# Side-chain changes in a minibinder against a Balneolaceae phosphoribosyltransferase domain-containing protein

Target sequence: MMILLDSKHMHRTIKRMSYQILEEAGDSSVCLVGINSRGFALAGILKESLDEVMPNPADIYQFREKSDETILFRNPPSESQILVIVDDVIFSGETMFNCFQKIPELFLYQKICVTVLADRGHRKFPILAGIVGLHVPTKLNEHVELLLDGNKPGQLVLIKR

Starting binder sequence: DDDEDLSEVDAFKKEMLRELAKAKSRKEIKKVFKKYEKKAKKSGKKKPLKLVNMLKKIFGMVS

Here is the predicted structure of the unmutated complex.
């Protein structure tokens, strides 16, 4: 197991990513959808950073890949919102693809942004993450994992199998 | 009238994404987007074309 980002570098990386989201939003508000528990934890930290500088709090939701539940959005989608999909690691893009399938009325948002902490570079589903914490080209037997510290991002690690 | 059926646009999305999932090359992805762009333009409806353009951006297929 190798540490790719320790907690200090993780904090700086997430902060940078939040300012990139702010740039994408312009005058629009932000709707965050975190993929599974790790994407949701990352989205939570991004929300904290965005809420410090934006006039309206960012909305936050969780997409659970193995749940049949539909996300219940508290606010309808609109041209005054950007949708930001957040995951910890993108590899094949399959989970992100499934997320797009399940979010209704994508066309009502001003724009959709894909934001990931780590991009492994081996796309089966050719999704372009517009905001990337770290590019980590890996071999197929290598895995990148975000370790949580409680309910918050802790360290990013590489694991060989 | 002039309002689009939102469920129809979601079905259009799902169909396009299923075809994108089967594509094995950038060339095949480009063909899928051309097909659905043409379909959207032929319909005369605004929301399907907007959706095609949004997804083209996410797939790195900007014009």
């Amino acid at each position: 197991m190798m540490i790719l980002l320790d907690s200090k570098h993780m904090h700086r990386t997430i902060k940078r990513m939040s300012y990139q989201i702010l740039e994408e939003a312009g005058d629009s508000s932000v709707c965050l959808v975190g993929i599974n528990s790790r994407g949701f934890a990352l989205a939570g930290i991004l929300k904290e950073s965005l809420d410090e500088v934006m006039p309206n709090p960012a909305d936050i939701y969780q997409f659970r890949e193995k749940s049949d539940e539909t996300i219940l959005f508290r606010n309808p989608p609109s041209e005054s919102q950007i949708l930001v999909i957040v995951d910890d690691v993108i590899f094949s893009g399959e989970t992100m693809f499934n997320c797009f399938q399940k979010i209704p009325e994508l066309f009502l948002y001003q724009k959709i942004c894909v934001t990931v902490l780590a991009d492994r570079g081996h796309r089966k589903f050719p999704i372009l993450a517009g905001i990337v914490g770290l590019h980590v080209p890996t071999k197929l037997n290598e895995h990148v994992e975000l370790l949580l510290d409680g309910n918050k991002p802790g360290q990013l690690v590489l694991i060989k199998r | 009238d002039d309002d689009e059926d939102l469920s129809e646009v979601d079905a259009f999305k799902k169909e396009m994404l299923r075809e994108l999932a089967k594509a094995k090359s950038r060339k095949e992805i480009k063909k899928v987007f051309k097909k659905y762009e043409k379909k959207a333009k032929k319909s005369g409806k605004k929301k399907p074309l907007k959706l095609v353009n949004m997804l083209k951006k996410i797939f790195g297929m900007v014009s």

All structures and effects on binding described here were predicted by computation, and none was measured.

## Step 1: I to L at position 29

In the starting design, which served as the first reference, I29 of binder helix 2 rested against target P126. Leucine scored about level with the reference and was not kept. It touched the same proline, suggesting that the two isomers offered an equivalent nonpolar surface.

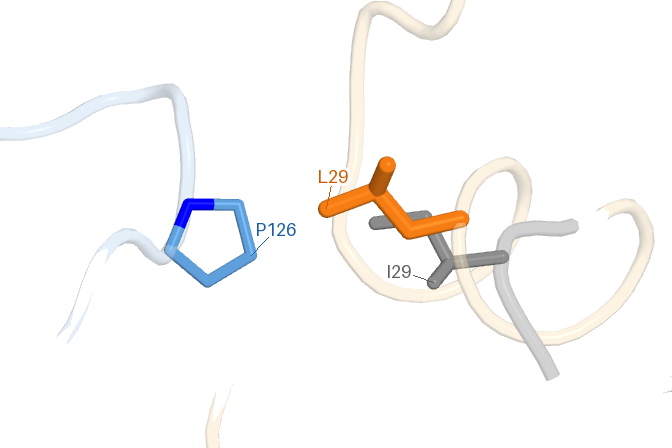
I to L at position 29 beside target P126, with the old side chain gray, the new one orange and the target blue. Each close-up shows one of several predicted models, with close polar atoms joined by dashes; the description keeps to bonds found in a majority of the models.

## Step 2: L to F at position 51

L51, in binder helix 3, lay against target L106. Phenylalanine was predicted to impair binding severely. The variant could not be placed reliably on the target, possibly because the rigid ring needed more room than this site allowed.

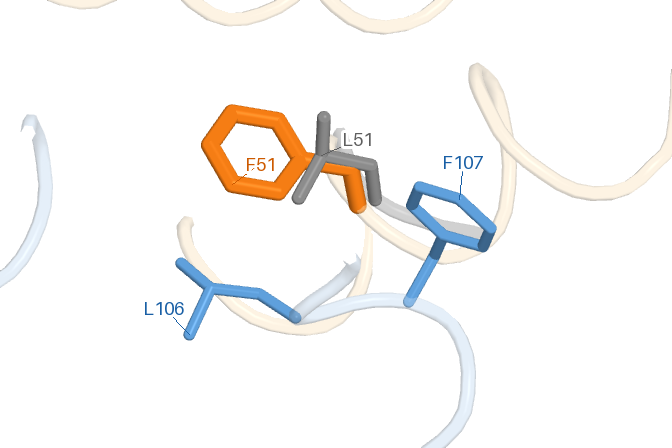
L to F at position 51, overlaid on the reference pose near target L106 and F107.

## Step 3: I to W at position 58

I58 of binder helix 3 contacted target F100 and I112, and its backbone formed a hydrogen bond with that of target L128. The tryptophan variant scored below the reference. It retained these interactions and also reached target L106, so the contacts alone did not explain the loss. The bulky indole may have fitted this hydrophobic patch less comfortably.

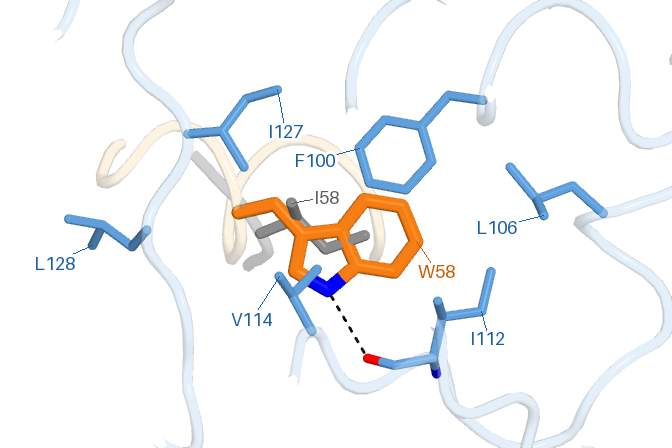
I to W at position 58 among target F100, L106, I112 and L128.

## Step 4: K to E at position 47

Binder K47, in helix 3, leaned on target F107. Reversing its charge left predicted binding essentially unchanged, and lysine stayed. Glutamate met the same ring, which suggested that the contact depended on the side chain's methylene groups more than on its charge.

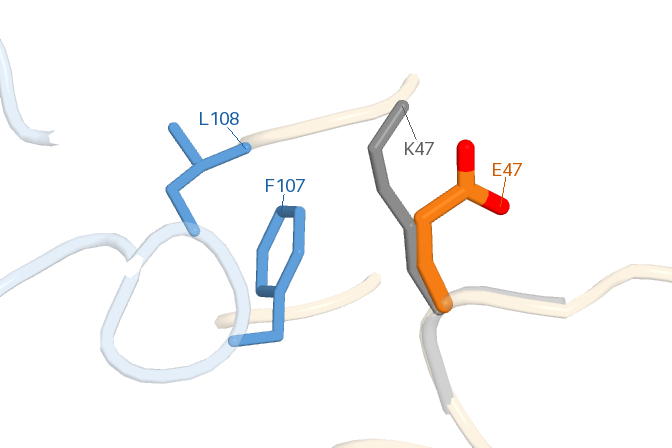
K to E at position 47 near target F107 and L108.

## Step 5: L to V at position 20 and L to F at position 51

L20 of binder helix 1 touched target F97, while binder L51 touched target L106. Together, the changes scored far below the reference, and no dependable bound arrangement emerged. Phenylalanine at position 51 had done the same alone, so the effect of the shorter valine remained unknown.

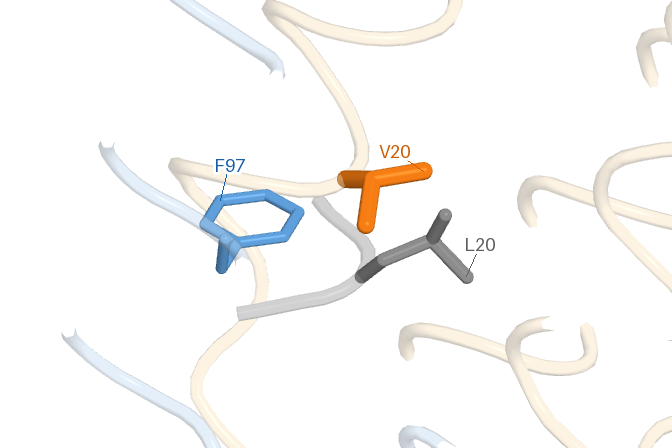
L to V at position 20 beside target F97.

## Step 6: K to Y at position 13

From binder helix 1, K13 donated hydrogen bonds to the backbone of target F100, Q101 and I103 and lay against Q101 and L106. Tyrosine impaired predicted binding. It preserved only the F100 bond and the L106 contact, and binder D10 and L17 also lost contacts, despite gains in helix 3. A single hydroxyl probably could not replace an ammonium group serving several carbonyls at the end of a target helix.

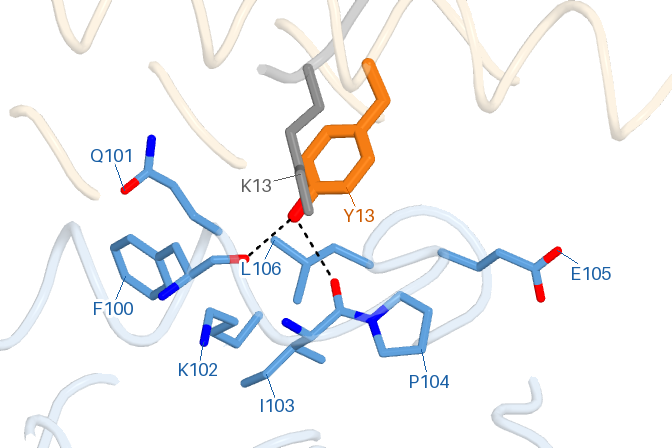
K to Y at position 13 with target F100, Q101, I103 and L106.

## Step 7: D to N at position 10

Binder D10, in helix 1, touched target P104 and E105 and hydrogen-bonded to the E105 backbone. Asparagine made no appreciable difference to predicted binding and was not adopted. The neutral amide kept P104 and the backbone bond, added a bond to the E105 side chain and reached target F107. These additions brought no evident advantage.

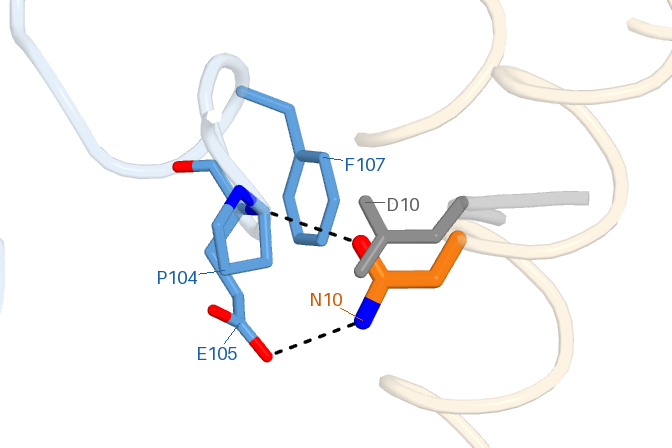
D to N at position 10 near target P104, E105 and F107.

## Step 8: I to F at position 29

Target P126 was the only partner of binder I29. With phenylalanine there, the design scored above the reference and replaced it. The ring covered target F125 as well as P126, while binder I58 gained target I127 and binder F59 gained F125. Since leucine had been neutral, the benefit plausibly came from the ring's longer reach across this hydrophobic loop.

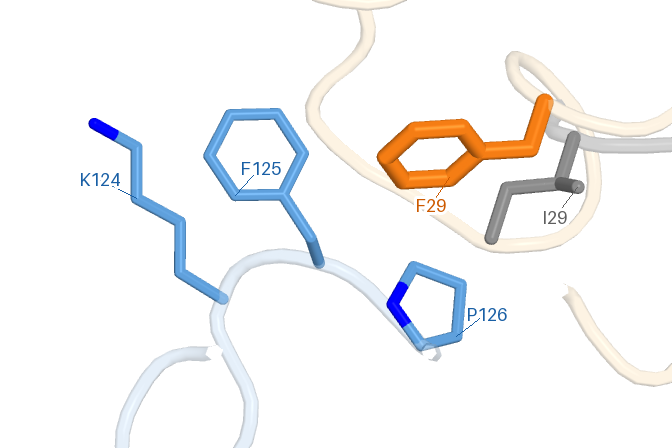
I to F at position 29 beside target K124, F125 and P126.

## Step 9: M to I at position 54

M54 extended from binder helix 3 to target L106, K111 and I112. Isoleucine was predicted to impair binding. It held I112 and picked up target F107 but lost L106 and K111. The long, flexible methionine seemed better able to span this site than a shorter, β-branched residue.

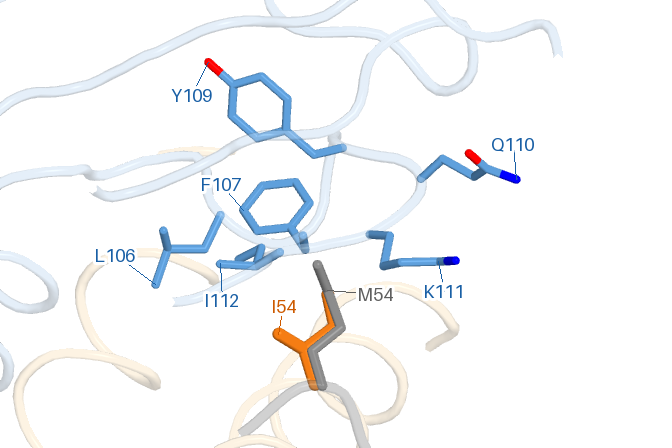
M to I at position 54 among target L106, F107, K111 and I112.

## Step 10: A to V at position 21 and I to F at position 58

A21 of binder helix 1 sat against target F97. Binder I58 touched target F100, I112 and I127 and shared a backbone hydrogen bond with L128. Enlarging both residues sharply impaired predicted binding and left the binder's placement uncertain. Crowding was a plausible cause, consistent with tryptophan at position 58, but neither change was tested alone.

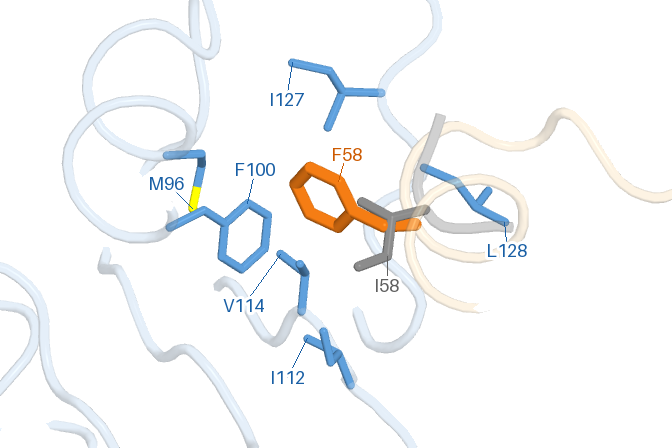
I to F at position 58 with target F100, I112, I127 and L128.

## Step 11: L to M at position 20

Binder L20 lay on the ring of target F97. Methionine scored below the reference. Although it still reached F97, binder F59 lost target F125 and binder M61 lost target P126. Branched leucine may have seated the binder more firmly against that loop than the flexible methionine did.

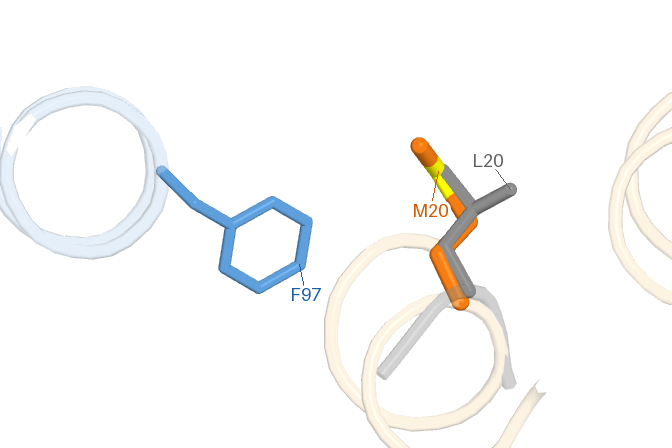
L to M at position 20 next to target F97.

## Step 12: K to Y at position 47

In the reference, binder K47 touched target F107 and L108. Tyrosine improved predicted binding and was carried forward. Its partners were the same, and binder K13 regained a contact with target Q101 that had disappeared in step 8. A broad aromatic face probably covered the two hydrophobic side chains better than lysine or glutamate could.

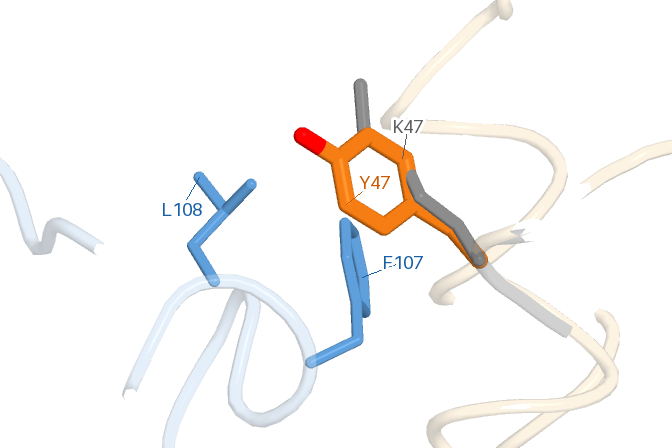
K to Y at position 47 beside target F107 and L108.

## Step 13: L to V at position 51

At this stage, binder L51 only grazed target L106 and F107. Shortening it to valine gave a design that scored below the reference. Valine settled against F107, while binder F29 and F59 both lost target F125. With larger and smaller residues each unfavorable, leucine appeared to set a suitable spacing between helix 3 and the target.

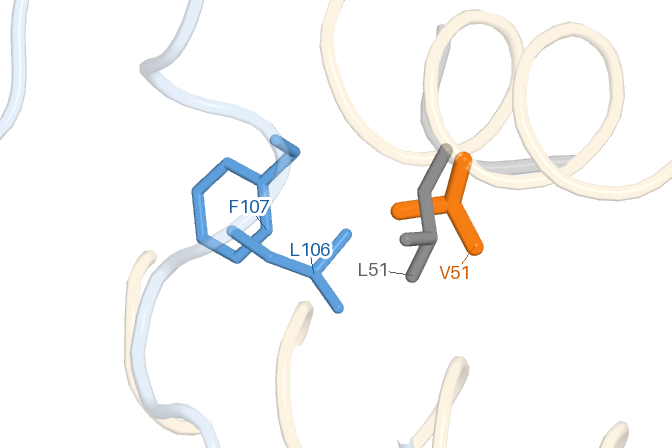
L to V at position 51 near target L106 and F107.

## Step 14: D to E at position 10

Binder D10 contacted target P104 and E105, bonding to the E105 backbone while lying near its negative charge. Glutamate scored on a par with the reference, so aspartate remained. The longer side chain kept P104 and the backbone bond without the close approach of like charges, but binder K13 lost its hold on target Q101. These effects may have canceled.

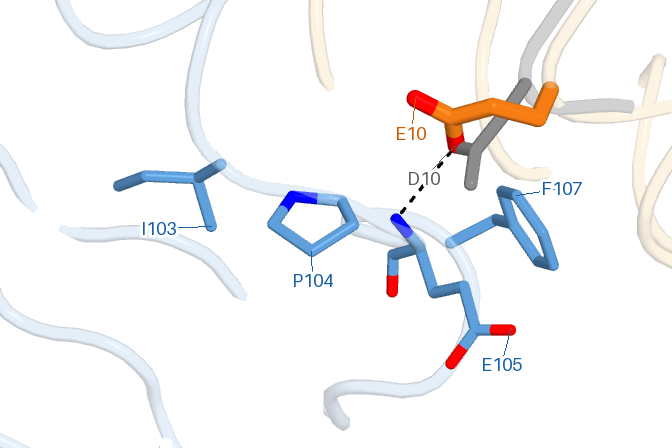
D to E at position 10 with target I103, P104, E105 and F107.

## Step 15: D to S at position 2 and L to F at position 55

D2, in a binder loop, had no persistent target partner, and L55 of helix 3 only brushed target F100. Predicted binding was about the same with both changes, and neither was retained. Serine also lacked a partner, whereas phenylalanine engaged target F100 and L106. Binder M54 lost L106, so the ring may simply have redistributed the packing.

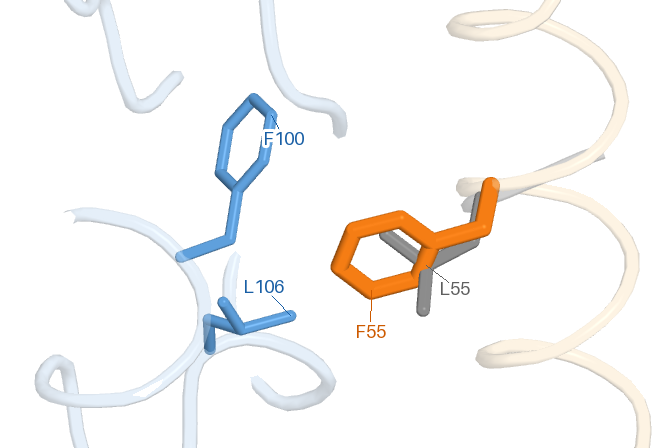
L to F at position 55 beside target F100 and L106.

## Step 16: L to H at position 6 and K to L at position 14

In binder helix 1, L6 touched target F107, while K14 made no lasting target contact in the reference. The pair was predicted to improve binding, and this design became the reference. Histidine hydrogen-bonded to target E105 and lay against E105, F107 and L108, while leucine met target Q101. The charges of binder D10 and target E105 were also no longer close. A polar ring plausibly suited this partly acidic, partly hydrophobic patch, although the contributions of the two changes could not be separated.

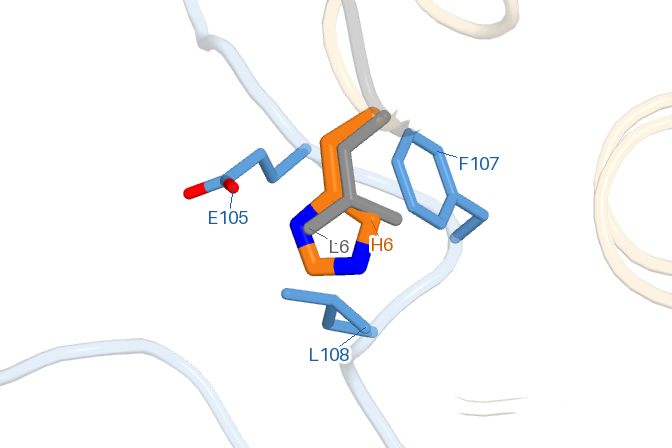
L to H at position 6 near target E105, F107 and L108.

## Step 17: D to L at position 10 and L to S at position 51

Binder D10 touched target P104 and bonded to the E105 backbone, and binder L51 rested on target L106. The double variant scored far below the reference. Leucine kept P104 but lost the hydrogen bond, serine merely skimmed target F107, and binder K13 exchanged its bond to the target Q101 backbone for one to P104. Removing a polar group, removing hydrophobic bulk, or both could have been responsible.

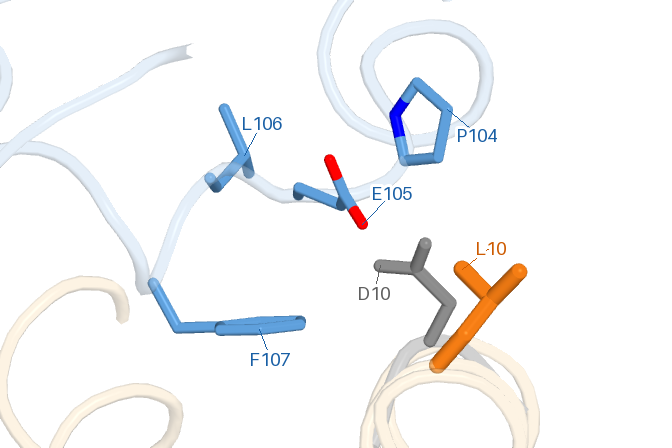
D to L at position 10 with target P104, E105, L106 and F107.

## Step 18: L to Y at position 17

L17 of binder helix 1 nestled among target F97, F100 and Q101. Tyrosine greatly impaired predicted binding. It lost F100, and further along the helix binder D10 parted from target P104 and E105, while binder H6 no longer lay against E105. The larger, hydroxyl-bearing ring probably fitted poorly and displaced the helix.

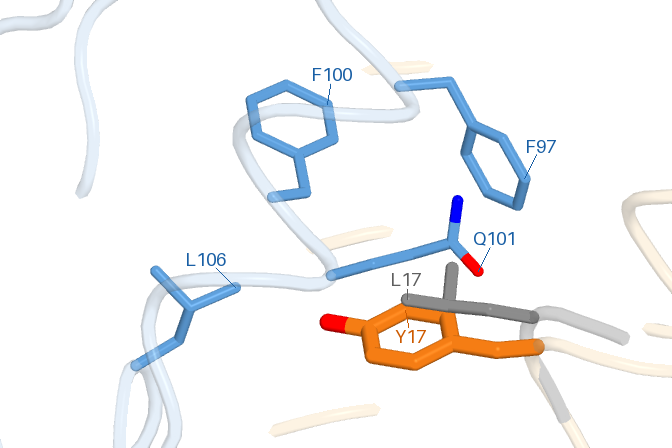
L to Y at position 17 among target F97, F100, Q101 and L106.

## Step 19: L to R at position 17

Arginine replaced the same binder leucine, which faced target F97, F100 and Q101. This variant scored far below the reference, and the prediction yielded no convincing complex. Burying a long, charged side chain in a largely nonpolar site was the likely cost.

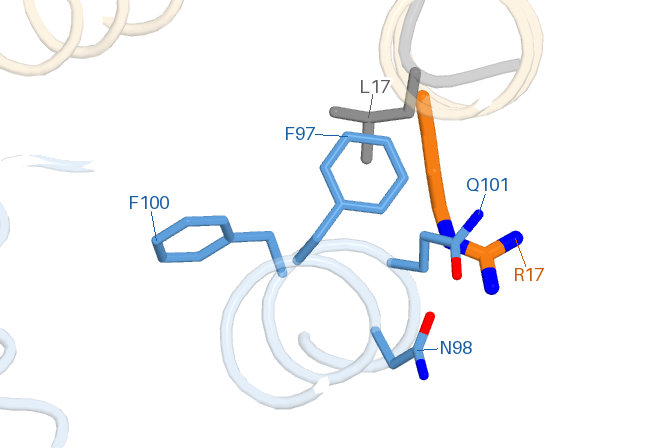
L to R at position 17, overlaid on the reference pose near target F97, N98, F100 and Q101.

## The final design and what the predictions favored

The best design came from step 16 and scored far above the start, with a confidently predicted interface. It carried L to H at position 6, K to L at position 14, I to F at position 29 and K to Y at position 47.

Final binder sequence: DDDEDHSEVDAFKLEMLRELAKAKSRKEFKKVFKKYEKKAKKSGKKYPLKLVNMLKKIFGMVS

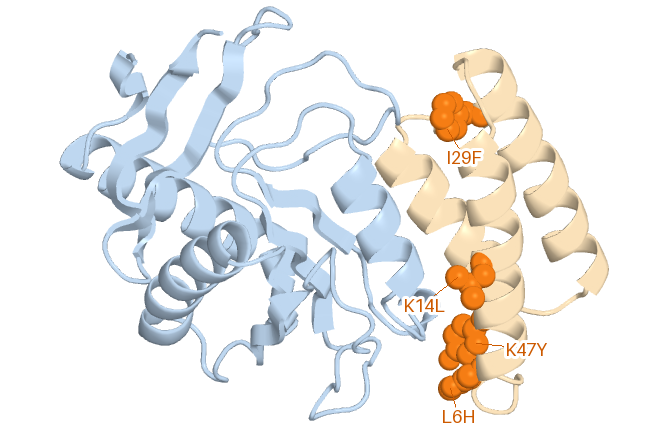
The final complex, with the target pale blue, the binder pale orange and side chains that differ from the start as orange spheres.

The predictions favored a closely fitted aliphatic center, with binder L17, L20, L51, M54 and I58 covering target F97, F100, L106 and I112. Aromatic rings helped around it, at binder position 29 against target F125 and P126 and at position 47 against target F107 and L108. Binder H6 and L14 were favored as a pair.

Among polar residues, lysine was preferred to tyrosine at binder position 13 for bonding to the target backbone, while position 10 accepted aspartate, asparagine or glutamate. Binder K50 formed a salt bridge with target E79 and bonded to the F107 and Y109 backbone, and binder V9 and F59 added nonpolar contacts, but these three were never varied.

The predictions argued against large rings at binder positions 17, 51 and 58, arginine at 17, methionine at 20 and shorter β-branched residues at 51 and 54. Additional contacts alone did not reliably improve predicted binding, which seemed to depend more on how well each side chain's shape matched its site.